# Mutating an antibody Fv against a Gillisia putative signal transducing protein

Target, a putative signal transducing protein from Gillisia (possibly one domain of it): MNFITVFSTPNSFQIAIIRNLFDMEGIAYRIFDDVMNSAAGIAGLGNHGVRVQVSEDDYIKARYIIDKAEF

Starting antibody Fv: VH: QVQLQQSGAEVKKPGESLKISCKGSGYNFTDYFLGWVRQMPGKGLEWMGIIDPKESYIRYSPSFQGQVTISADKSISTAYMQWSSLKASDTAMYYCAREGLGDGRGGRRVGMLVFEIWGQGTMVTVSS VL: DIQMTQSPSTLSASVGDRVTITCRASQSISSFLAWYQQKPGKAPKLLIYQASTLQSGVPSRFSGSESGTEFTLTISSLQPDDFATYYCQQYLNLLLTFGQGTKLEIK

The two are predicted to dock like this:
Amino acid sequence: MNFITVFSTPNSFQIAIIRNLFDMEGIAYRIFDDVMNSAAGIAGLGNHGVRVQVSEDDYIKARYIIDKAEF
Amino acid sequence: QVQLQQSGAEVKKPGESLKISCKGSGYNFTDYFLGWVRQMPGKGLEWMGIIDPKESYIRYSPSFQGQVTISADKSISTAYMQWSSLKASDTAMYYCAREGLGDGRGGRRVGMLVFEIWGQGTMVTVSS
Amino acid sequence: DIQMTQSPSTLSASVGDRVTITCRASQSISSFLAWYQQKPGKAPKLLIYQASTLQSGVPSRFSGSESGTEFTLTISSLQPDDFATYYCQQYLNLLLTFGQGTKLEIK
Repeated sequence: MNFITVFSTPNSFQIAIIRNLFDMEGIAYRIFDDVMNSAAGIAGLGNHGVRVQVSEDDYIKARYIIDKAEF
Repeated sequence: QVQLQQSGAEVKKPGESLKISCKGSGYNFTDYFLGWVRQMPGKGLEWMGIIDPKESYIRYSPSFQGQVTISADKSISTAYMQWSSLKASDTAMYYCAREGLGDGRGGRRVGMLVFEIWGQGTMVTVSS
Repeated sequence: DIQMTQSPSTLSASVGDRVTITCRASQSISSFLAWYQQKPGKAPKLLIYQASTLQSGVPSRFSGSESGTEFTLTISSLQPDDFATYYCQQYLNLLLTFGQGTKLEIK
């Protein structure tokens, strides 16, 4: 099963909210703290991101949930 | 202002290779998935695959897995489709299309893979 | 794999008619469905997303509805500009599929 990044943020409150929302919906997810990755040429972000990944099958539902959270 | 500009029409022979391009402008290229759609003459739309230029994630339709290669060069805001050996059955119009809505939140945030912005199409003709 | 079956394949109608085009999903897709209009020689144009939400700039005579796995595009009073081919597209997951199309012709 392939997992892909659905959301990226340095904000720990947003991560906690996403974990809770995905747990409520039964969406399997993975959390990666990719603190060294931001230097690799993503101009304008300026922040190290924590990546949230979900399965390909859950991607659309997960993005819909995140969109409704209105971050 | 948002545009997808595709490379020009191609006339090829069976067995030849081909790489066509789709250049995005007027938006942040890596914020959106970009899809490819085939339309054979007189036929309907067929989804071929999508690419996330940010993560270099690619998903192919099962019908096209192993038949084409999708790629992107985010430094020049361009996506590509390649054939290593064209067949006459590859004769078709090929569209690139950007997923998501231009609502200022980026395509990834709206939770949909709908194609709001389309390129003009690249006609590929493969004949002996 | 989610199959989308459109009906009818061809529909003949006159200006002013109310027309409906149907798309049936092979499984539940919630409301993750879009409708496109395509005229000859042109790229498709997004009309409706999320089953019933009109894209900006689309005339209000277009509407979408759903019942179970059946989705309907309705044009309340057909105009000359509406003669085209219409496609549905599901986007429940990252394996997208289009319906085969419905050609709306002038009677």

Residues are numbered sequentially along each chain, not by an antibody scheme. Every structure, and every gain, loss or neutral effect, is a computational estimate rather than a measurement.

## The site

The starting Fv sits mainly against a target helix. In CDR-H2, VH Tyr57 lies against target Ile4 and hydrogen-bonds to target Glu56, which also forms a salt bridge with VH Arg59. VH Phe33 and VL Leu94 meet target Tyr59, while VH Leu113 and VL Phe32 cover target Ile60. In CDR-H3, VH Glu99 pairs with target Arg63.

Each variant is built from and compared with the template, meaning the best design so far.

## VH E55D/Y57F and VL F32Y

When these mutations are modeled, the complex is destabilized, and no reliable pose emerges. VH Y57F removes the hydroxyl that can bond to target Glu56, VH E55D shortens an acid near target Thr5, and VL F32Y adds a hydroxyl to the ring contacting target Ile60. The missing hydrogen bond is a plausible cause, but the three effects cannot be separated.

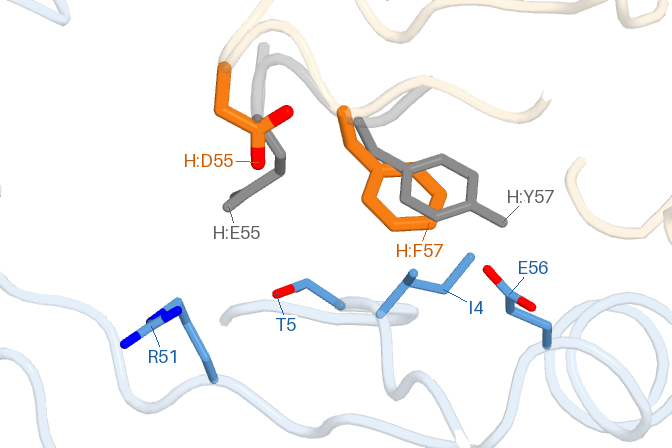
VH Y57F/E55D laid onto the template's pose near target Ile4, Thr5, Arg51 and Glu56, with old side chains gray, new ones orange and target residues blue. Here and below, any dashes link polar atoms that lie close in one sampled model; the discussion ignores those that don't recur across predictions.

## VH G107E

With G107E in place, predicted binding stays about level. Neither glycine nor glutamate makes a lasting target contact from this CDR-H3 position, so the new charge apparently has nothing to work with. The template is kept.

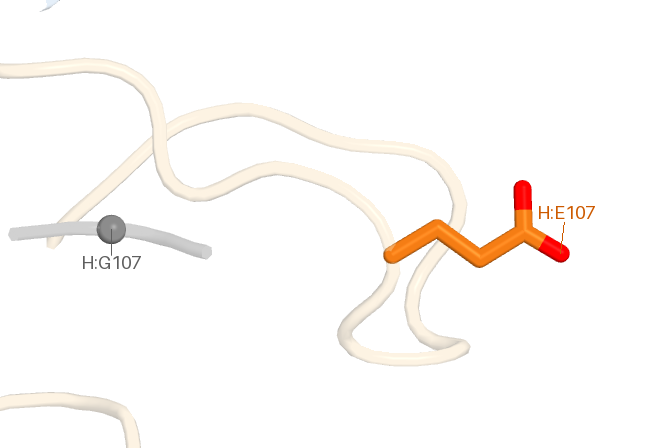
VH G107E, with the template laid onto the new pose and no target residue close enough to draw.

## VH D52W/R108I/L113M

Binding after D52W/R108I/L113M is predicted to be stronger. VH Asp52 had no steady contact, whereas tryptophan reaches Thr5 on a target strand. VH Arg108 lay against target Arg63 and made a backbone hydrogen bond to it; isoleucine instead settles among target Phe7, Gln14 and Phe71. VH Met113 keeps leucine's contact with target Ile60.

Elsewhere, VH Asp103 gains a salt bridge to target Lys68 and a backbone hydrogen bond to the like-charged target Asp67, while VL Leu94 loses touch with target Glu56. Added nonpolar packing probably helps, though no single mutation can take the credit. This variant becomes the template.

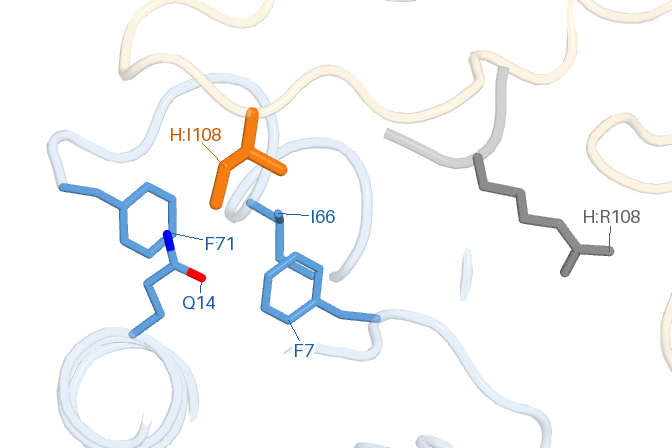
VH R108I among target Phe7, Gln14, Ile66 and Phe71, with the old binder laid onto the new pose.

## VH F33W

When F33W is modeled, the complex is destabilized. In CDR-H1, phenylalanine touches both Tyr59 and Arg63 of the target. Tryptophan adds a hydrogen bond to Tyr59 but gives up Arg63. Although VH Trp52 picks up target Ile4, VH Asp103 loses its links to target Asp67 and Lys68, suggesting that the larger ring disturbs CDR-H3. Phenylalanine stays.

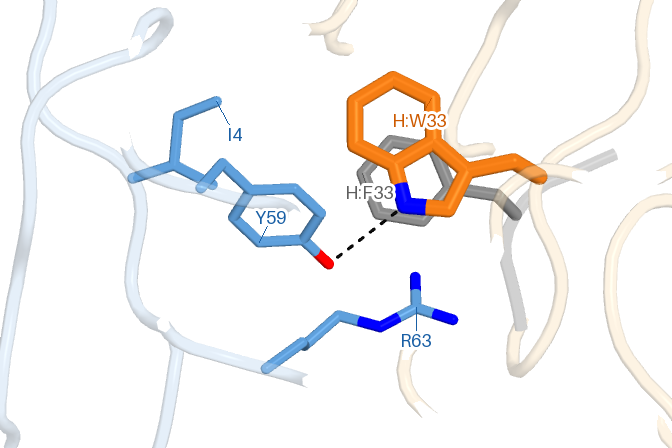
VH F33W beside target Ile4, Tyr59 and Arg63.

## VH F33Q/R59K and VL Y91F

With these mutations in place, predicted binding falls, and the Fv adopts a different pose. VH Gln33 only grazes target Thr5, abandoning the ring's contacts with target Tyr59 and Arg63. VH Lys59 retains the salt bridge to target Glu56, while VL residue 91 shifts from target Ile60 to Arg63. Lost aromatic packing may contribute, but it is not tested alone. The template stands.

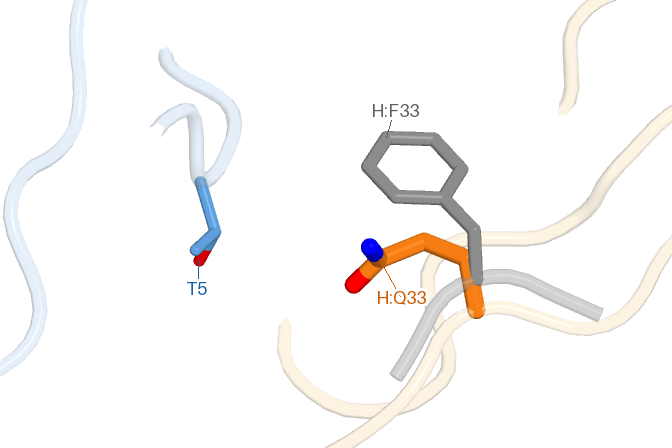
VH F33Q near target Thr5, with the template laid onto the new pose.

## VH E55S/V110T and VL Y91F

Binding after these mutations is predicted to be much weaker, with no dependable pose. In the template, VH Val110 rests on target Arg63, Ile66 and Asp67; threonine has a similar shape but puts a hydroxyl into that packing. The other mutations remove the acid near target Thr5 and the hydroxyl of a ring touching target Ile60. Any could be responsible, and none is kept.

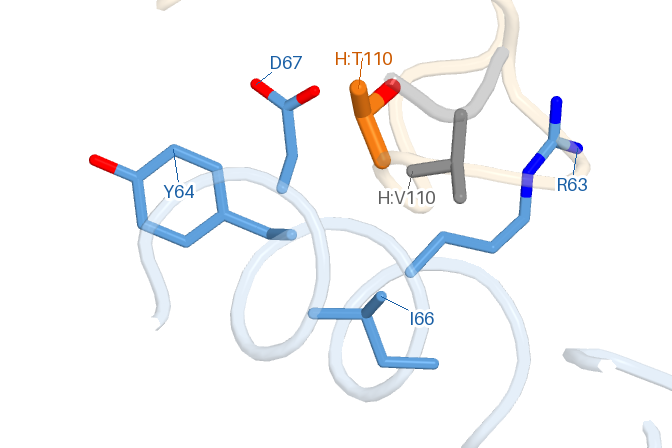
VH V110T laid onto the template's pose beside target Arg63, Tyr64, Ile66 and Asp67.

## VH R109Q/V110I/M113L

When this CDR-H3 trio is modeled, the complex is destabilized. VH residue 109 still skims target Asp67, and VH residue 113 still covers target Ile60. VH Ile110, however, keeps only target Arg63 of valine's three partners. VH Asp103 and Gly104 lose their backbone hydrogen bonds to target Asp67, and the salt bridge to target Lys68 also goes. The extra bulk at 110 may unseat the loop. The template is unchanged.

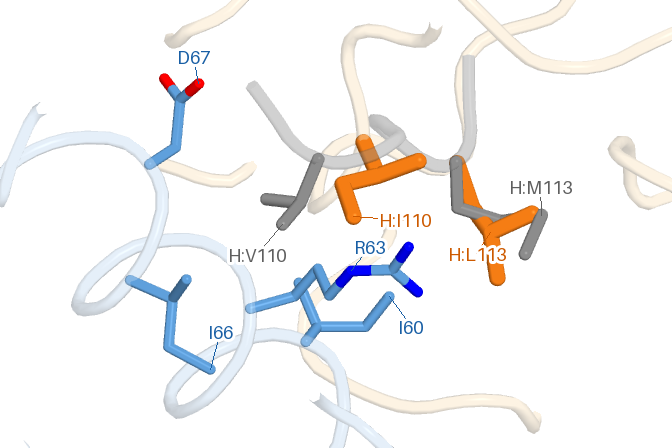
VH V110I/M113L with target Ile60, Arg63, Ile66 and Asp67.

## VH G104S

With G104S in place, predicted binding falls sharply, and the Fv cannot be placed reliably. VH Gly104 makes a backbone hydrogen bond to target Asp67. Glycine allows turns and close approaches that other residues resist, so even serine may be too much here. Glycine is retained.

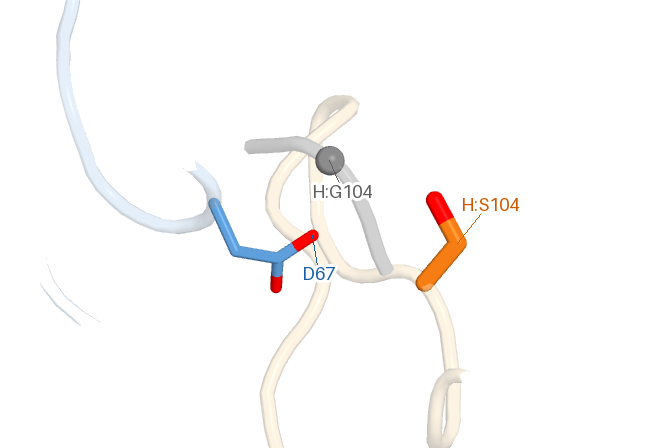
VH G104S laid onto the template's pose near target Asp67.

## VH E55L

Binding after E55L is predicted to be much weaker, and the pose becomes uncertain. VH Glu55 only brushes target Thr5, so its contacts do not explain a loss this large. Its charge or hydrogen-bonding ability, which leucine lacks, may matter. Glutamate stays.

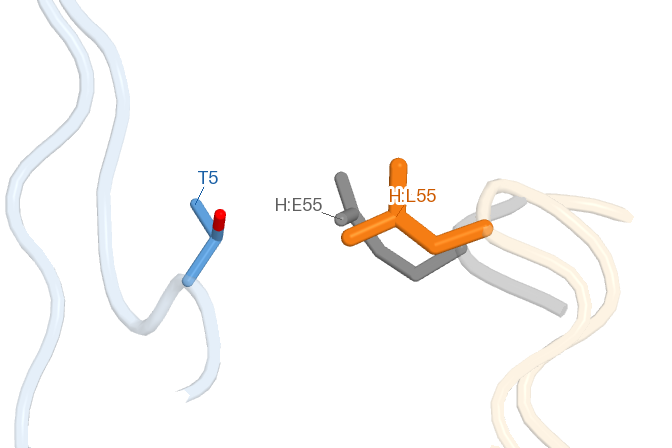
VH E55L laid onto the template's pose near target Thr5.

## VH E55D/D103E and VL F32Q

When these mutations are modeled, the complex is strongly destabilized and has no convincing pose. VL F32Q replaces a CDR-L1 ring lying against target Ile60 and Tyr64 with a polar amide. The VH mutations preserve charge but alter reach, shortening the acid near target Thr5 and lengthening the one beside target Asp67 and Lys68. Their separate costs are unknown, and all are dropped.

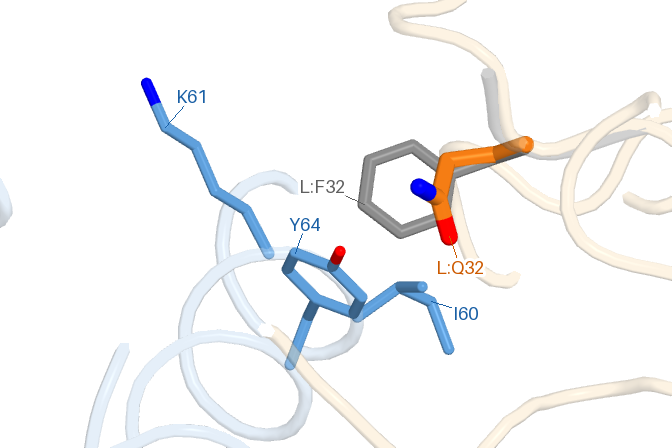
VL F32Q laid onto the template's pose beside target Ile60, Lys61 and Tyr64.

## VH R59Q

With R59Q in place, predicted binding falls steeply, leaving no trustworthy pose. VH Arg59 leans on target Glu56 and forms a salt bridge with it. Glutamine can donate hydrogen bonds but is neutral, which suggests that positive charge matters here. The template keeps arginine.

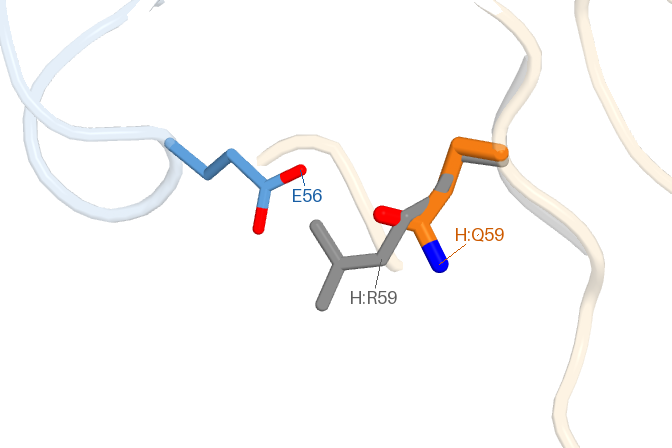
VH R59Q laid onto the template's pose facing target Glu56.

## VH R109Q

Binding after R109Q is predicted to be stronger. Arginine makes only a glancing contact with target Asp67, glutamine makes no steady one, and VH Val110 also loses its contact with Asp67. These changes do not account for the gain. They come from a mutation already seen in R109Q/V110I/M113L, so that earlier loss probably involved its companions. R109Q joins the template.

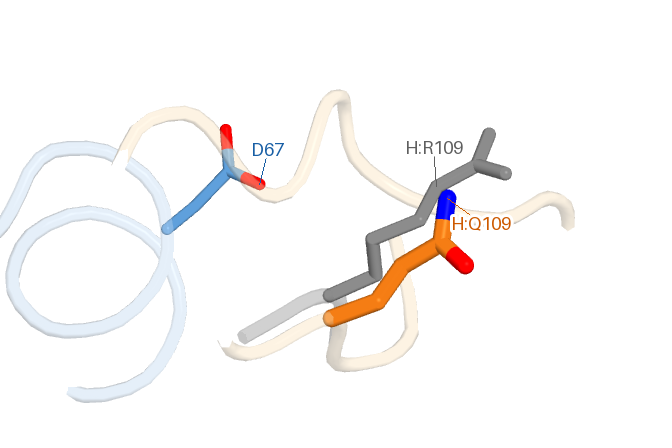
VH R109Q near target Asp67.

## VH R59K/M112I and VL N93D

When these mutations are modeled, the complex is stabilized. VH Lys59 gives up arginine's packing but preserves the salt bridge to target Glu56. VH Ile112, like methionine, scarcely reaches target Arg63. In CDR-L3, VL Asn93 lightly touched target Asp57 and Ile60; aspartate now puts a like charge near Asp57, normally a liability.

Meanwhile, VH Gly106 gains a backbone-to-backbone hydrogen bond with target Phe71, and VH Val110 regains target Asp67. VH Asp103 loses its salt bridge to target Lys68, and VH Arg105 releases target Asp67 and Lys68. This CDR-H3 rearrangement may underlie the gain, but cannot be assigned to one mutation. All three enter the template.

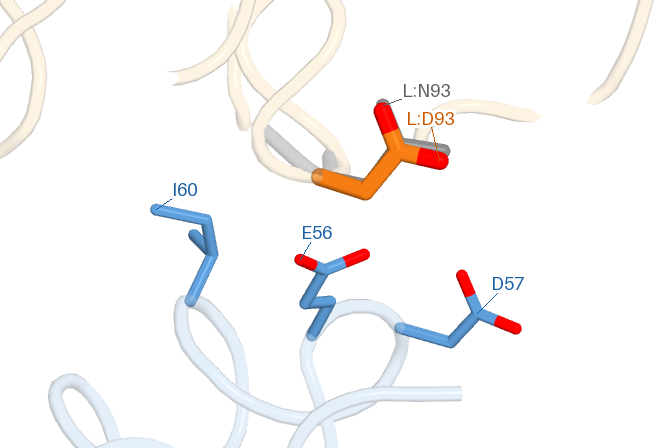
VL N93D beside target Glu56, Asp57 and Ile60.

## VH F33Y/G106S and VL Y91R

With these mutations in place, predicted binding falls sharply, and the pose changes. VH residue 33 leaves target Tyr59 and Arg63 for Ile60, Tyr64 and Asp67, hydrogen-bonding to the last. VH Ser106 loses glycine's bond to target Phe71. VL Arg91 trades packing on target Ile60 for a salt bridge with target Asp67, close to the like-charged Arg63. The new polar contacts apparently do not repay what is lost, and the template stands.

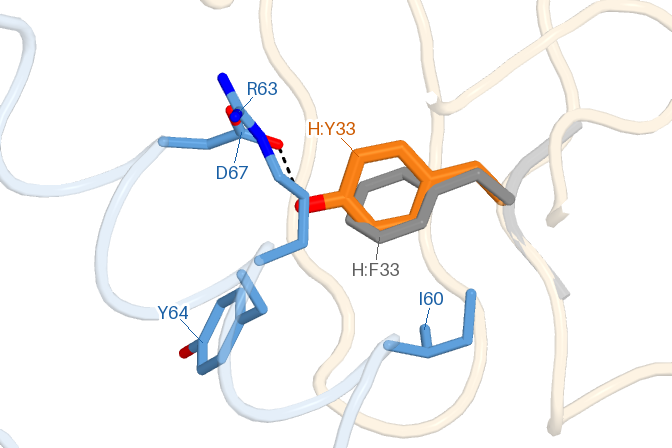
VH F33Y with target Ile60, Arg63, Tyr64 and Asp67, the template laid onto the new pose.

## VH M113Y

Binding after M113Y is predicted to be much weaker, with no well-defined pose. Both leucine and methionine fit against target Ile60 from this position. A rigid, bulky ring with a polar tip probably does not, so methionine stays.

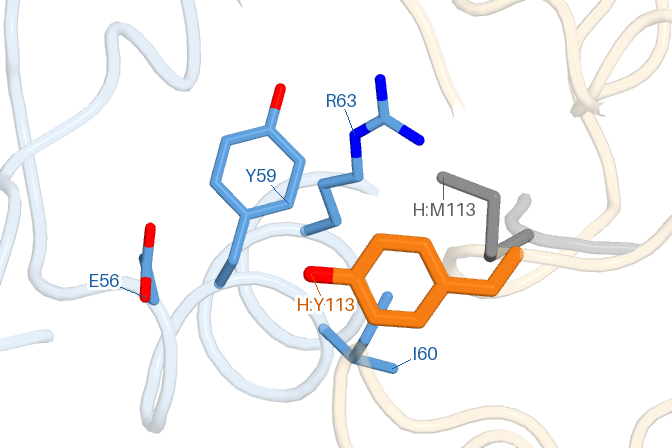
VH M113Y laid onto the template's pose among target Glu56, Tyr59, Ile60 and Arg63.

## VH K59R/D103S/I108G

When K59R/D103S/I108G is modeled, the complex is strongly destabilized and its pose is unresolved. I108G deletes the side chain nestled among target Phe7, Gln14, Ile66 and Phe71. D103S removes an acid beside target Asp67, and K59R restores a residue that previously paired with target Glu56. Lost hydrophobic packing is a likely cause, though not an isolated one. The variant is discarded.

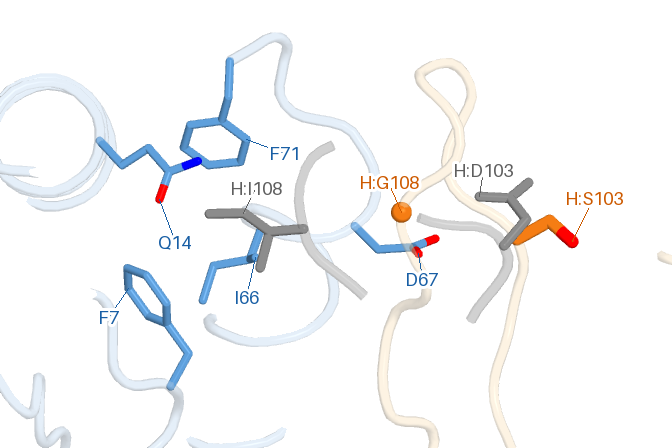
VH I108G/D103S laid onto the template's pose with target Phe7, Gln14, Ile66, Asp67 and Phe71.

## The resulting design

The best design carries VH D52W/R59K/R108I/R109Q/M112I/L113M and VL N93D. It is predicted to bind far better than the start, through a confidently modeled interface.

Its sequence: VH: QVQLQQSGAEVKKPGESLKISCKGSGYNFTDYFLGWVRQMPGKGLEWMGIIWPKESYIKYSPSFQGQVTISADKSISTAYMQWSSLKASDTAMYYCAREGLGDGRGGIQVGIMVFEIWGQGTMVTVSS VL: DIQMTQSPSTLSASVGDRVTITCRASQSISSFLAWYQQKPGKAPKLLIYQASTLQSGVPSRFSGSESGTEFTLTISSLQPDDFATYYCQQYLDLLLTFGQGTKLEIK

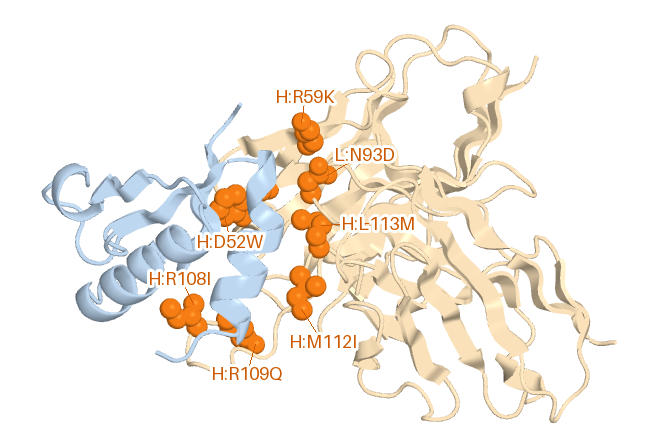
The whole final complex, with the target pale blue, the binder pale orange and side chains that differ from the start as orange spheres.

## What this target wants from a binder

The predictions favor closely fitted nonpolar side chains along the target helix: VH Phe33 on Tyr59 and Arg63, VH Val110 around Ile66, and VH Met113 with VL Phe32, Tyr91 and Leu94 around Ile60. The favored designs extend this packing with VH Trp52 on target Ile4 and Thr5, and aliphatic VH Ile108 against target Phe7 and Phe71.

Among polar contacts, they favor a positive charge at VH 59 and the VH Tyr57 hydrogen bond for target Glu56. They also favor glutamate at VH 55, which hydrogen-bonds to target Thr5 in the final model. VH Glu99 pairs with target Arg63, though it is never varied. CDR-H3 adds backbone hydrogen bonds to target Arg63, Asp67 and Phe71, with glycine preferred at VH 104 and, less certainly, at VH 106.

The clearest things to avoid, each predicted from a single mutation, are larger rings at VH 33 or 113, a side chain at VH 104, a neutral residue at VH 59 and a hydrophobic replacement for VH Glu55.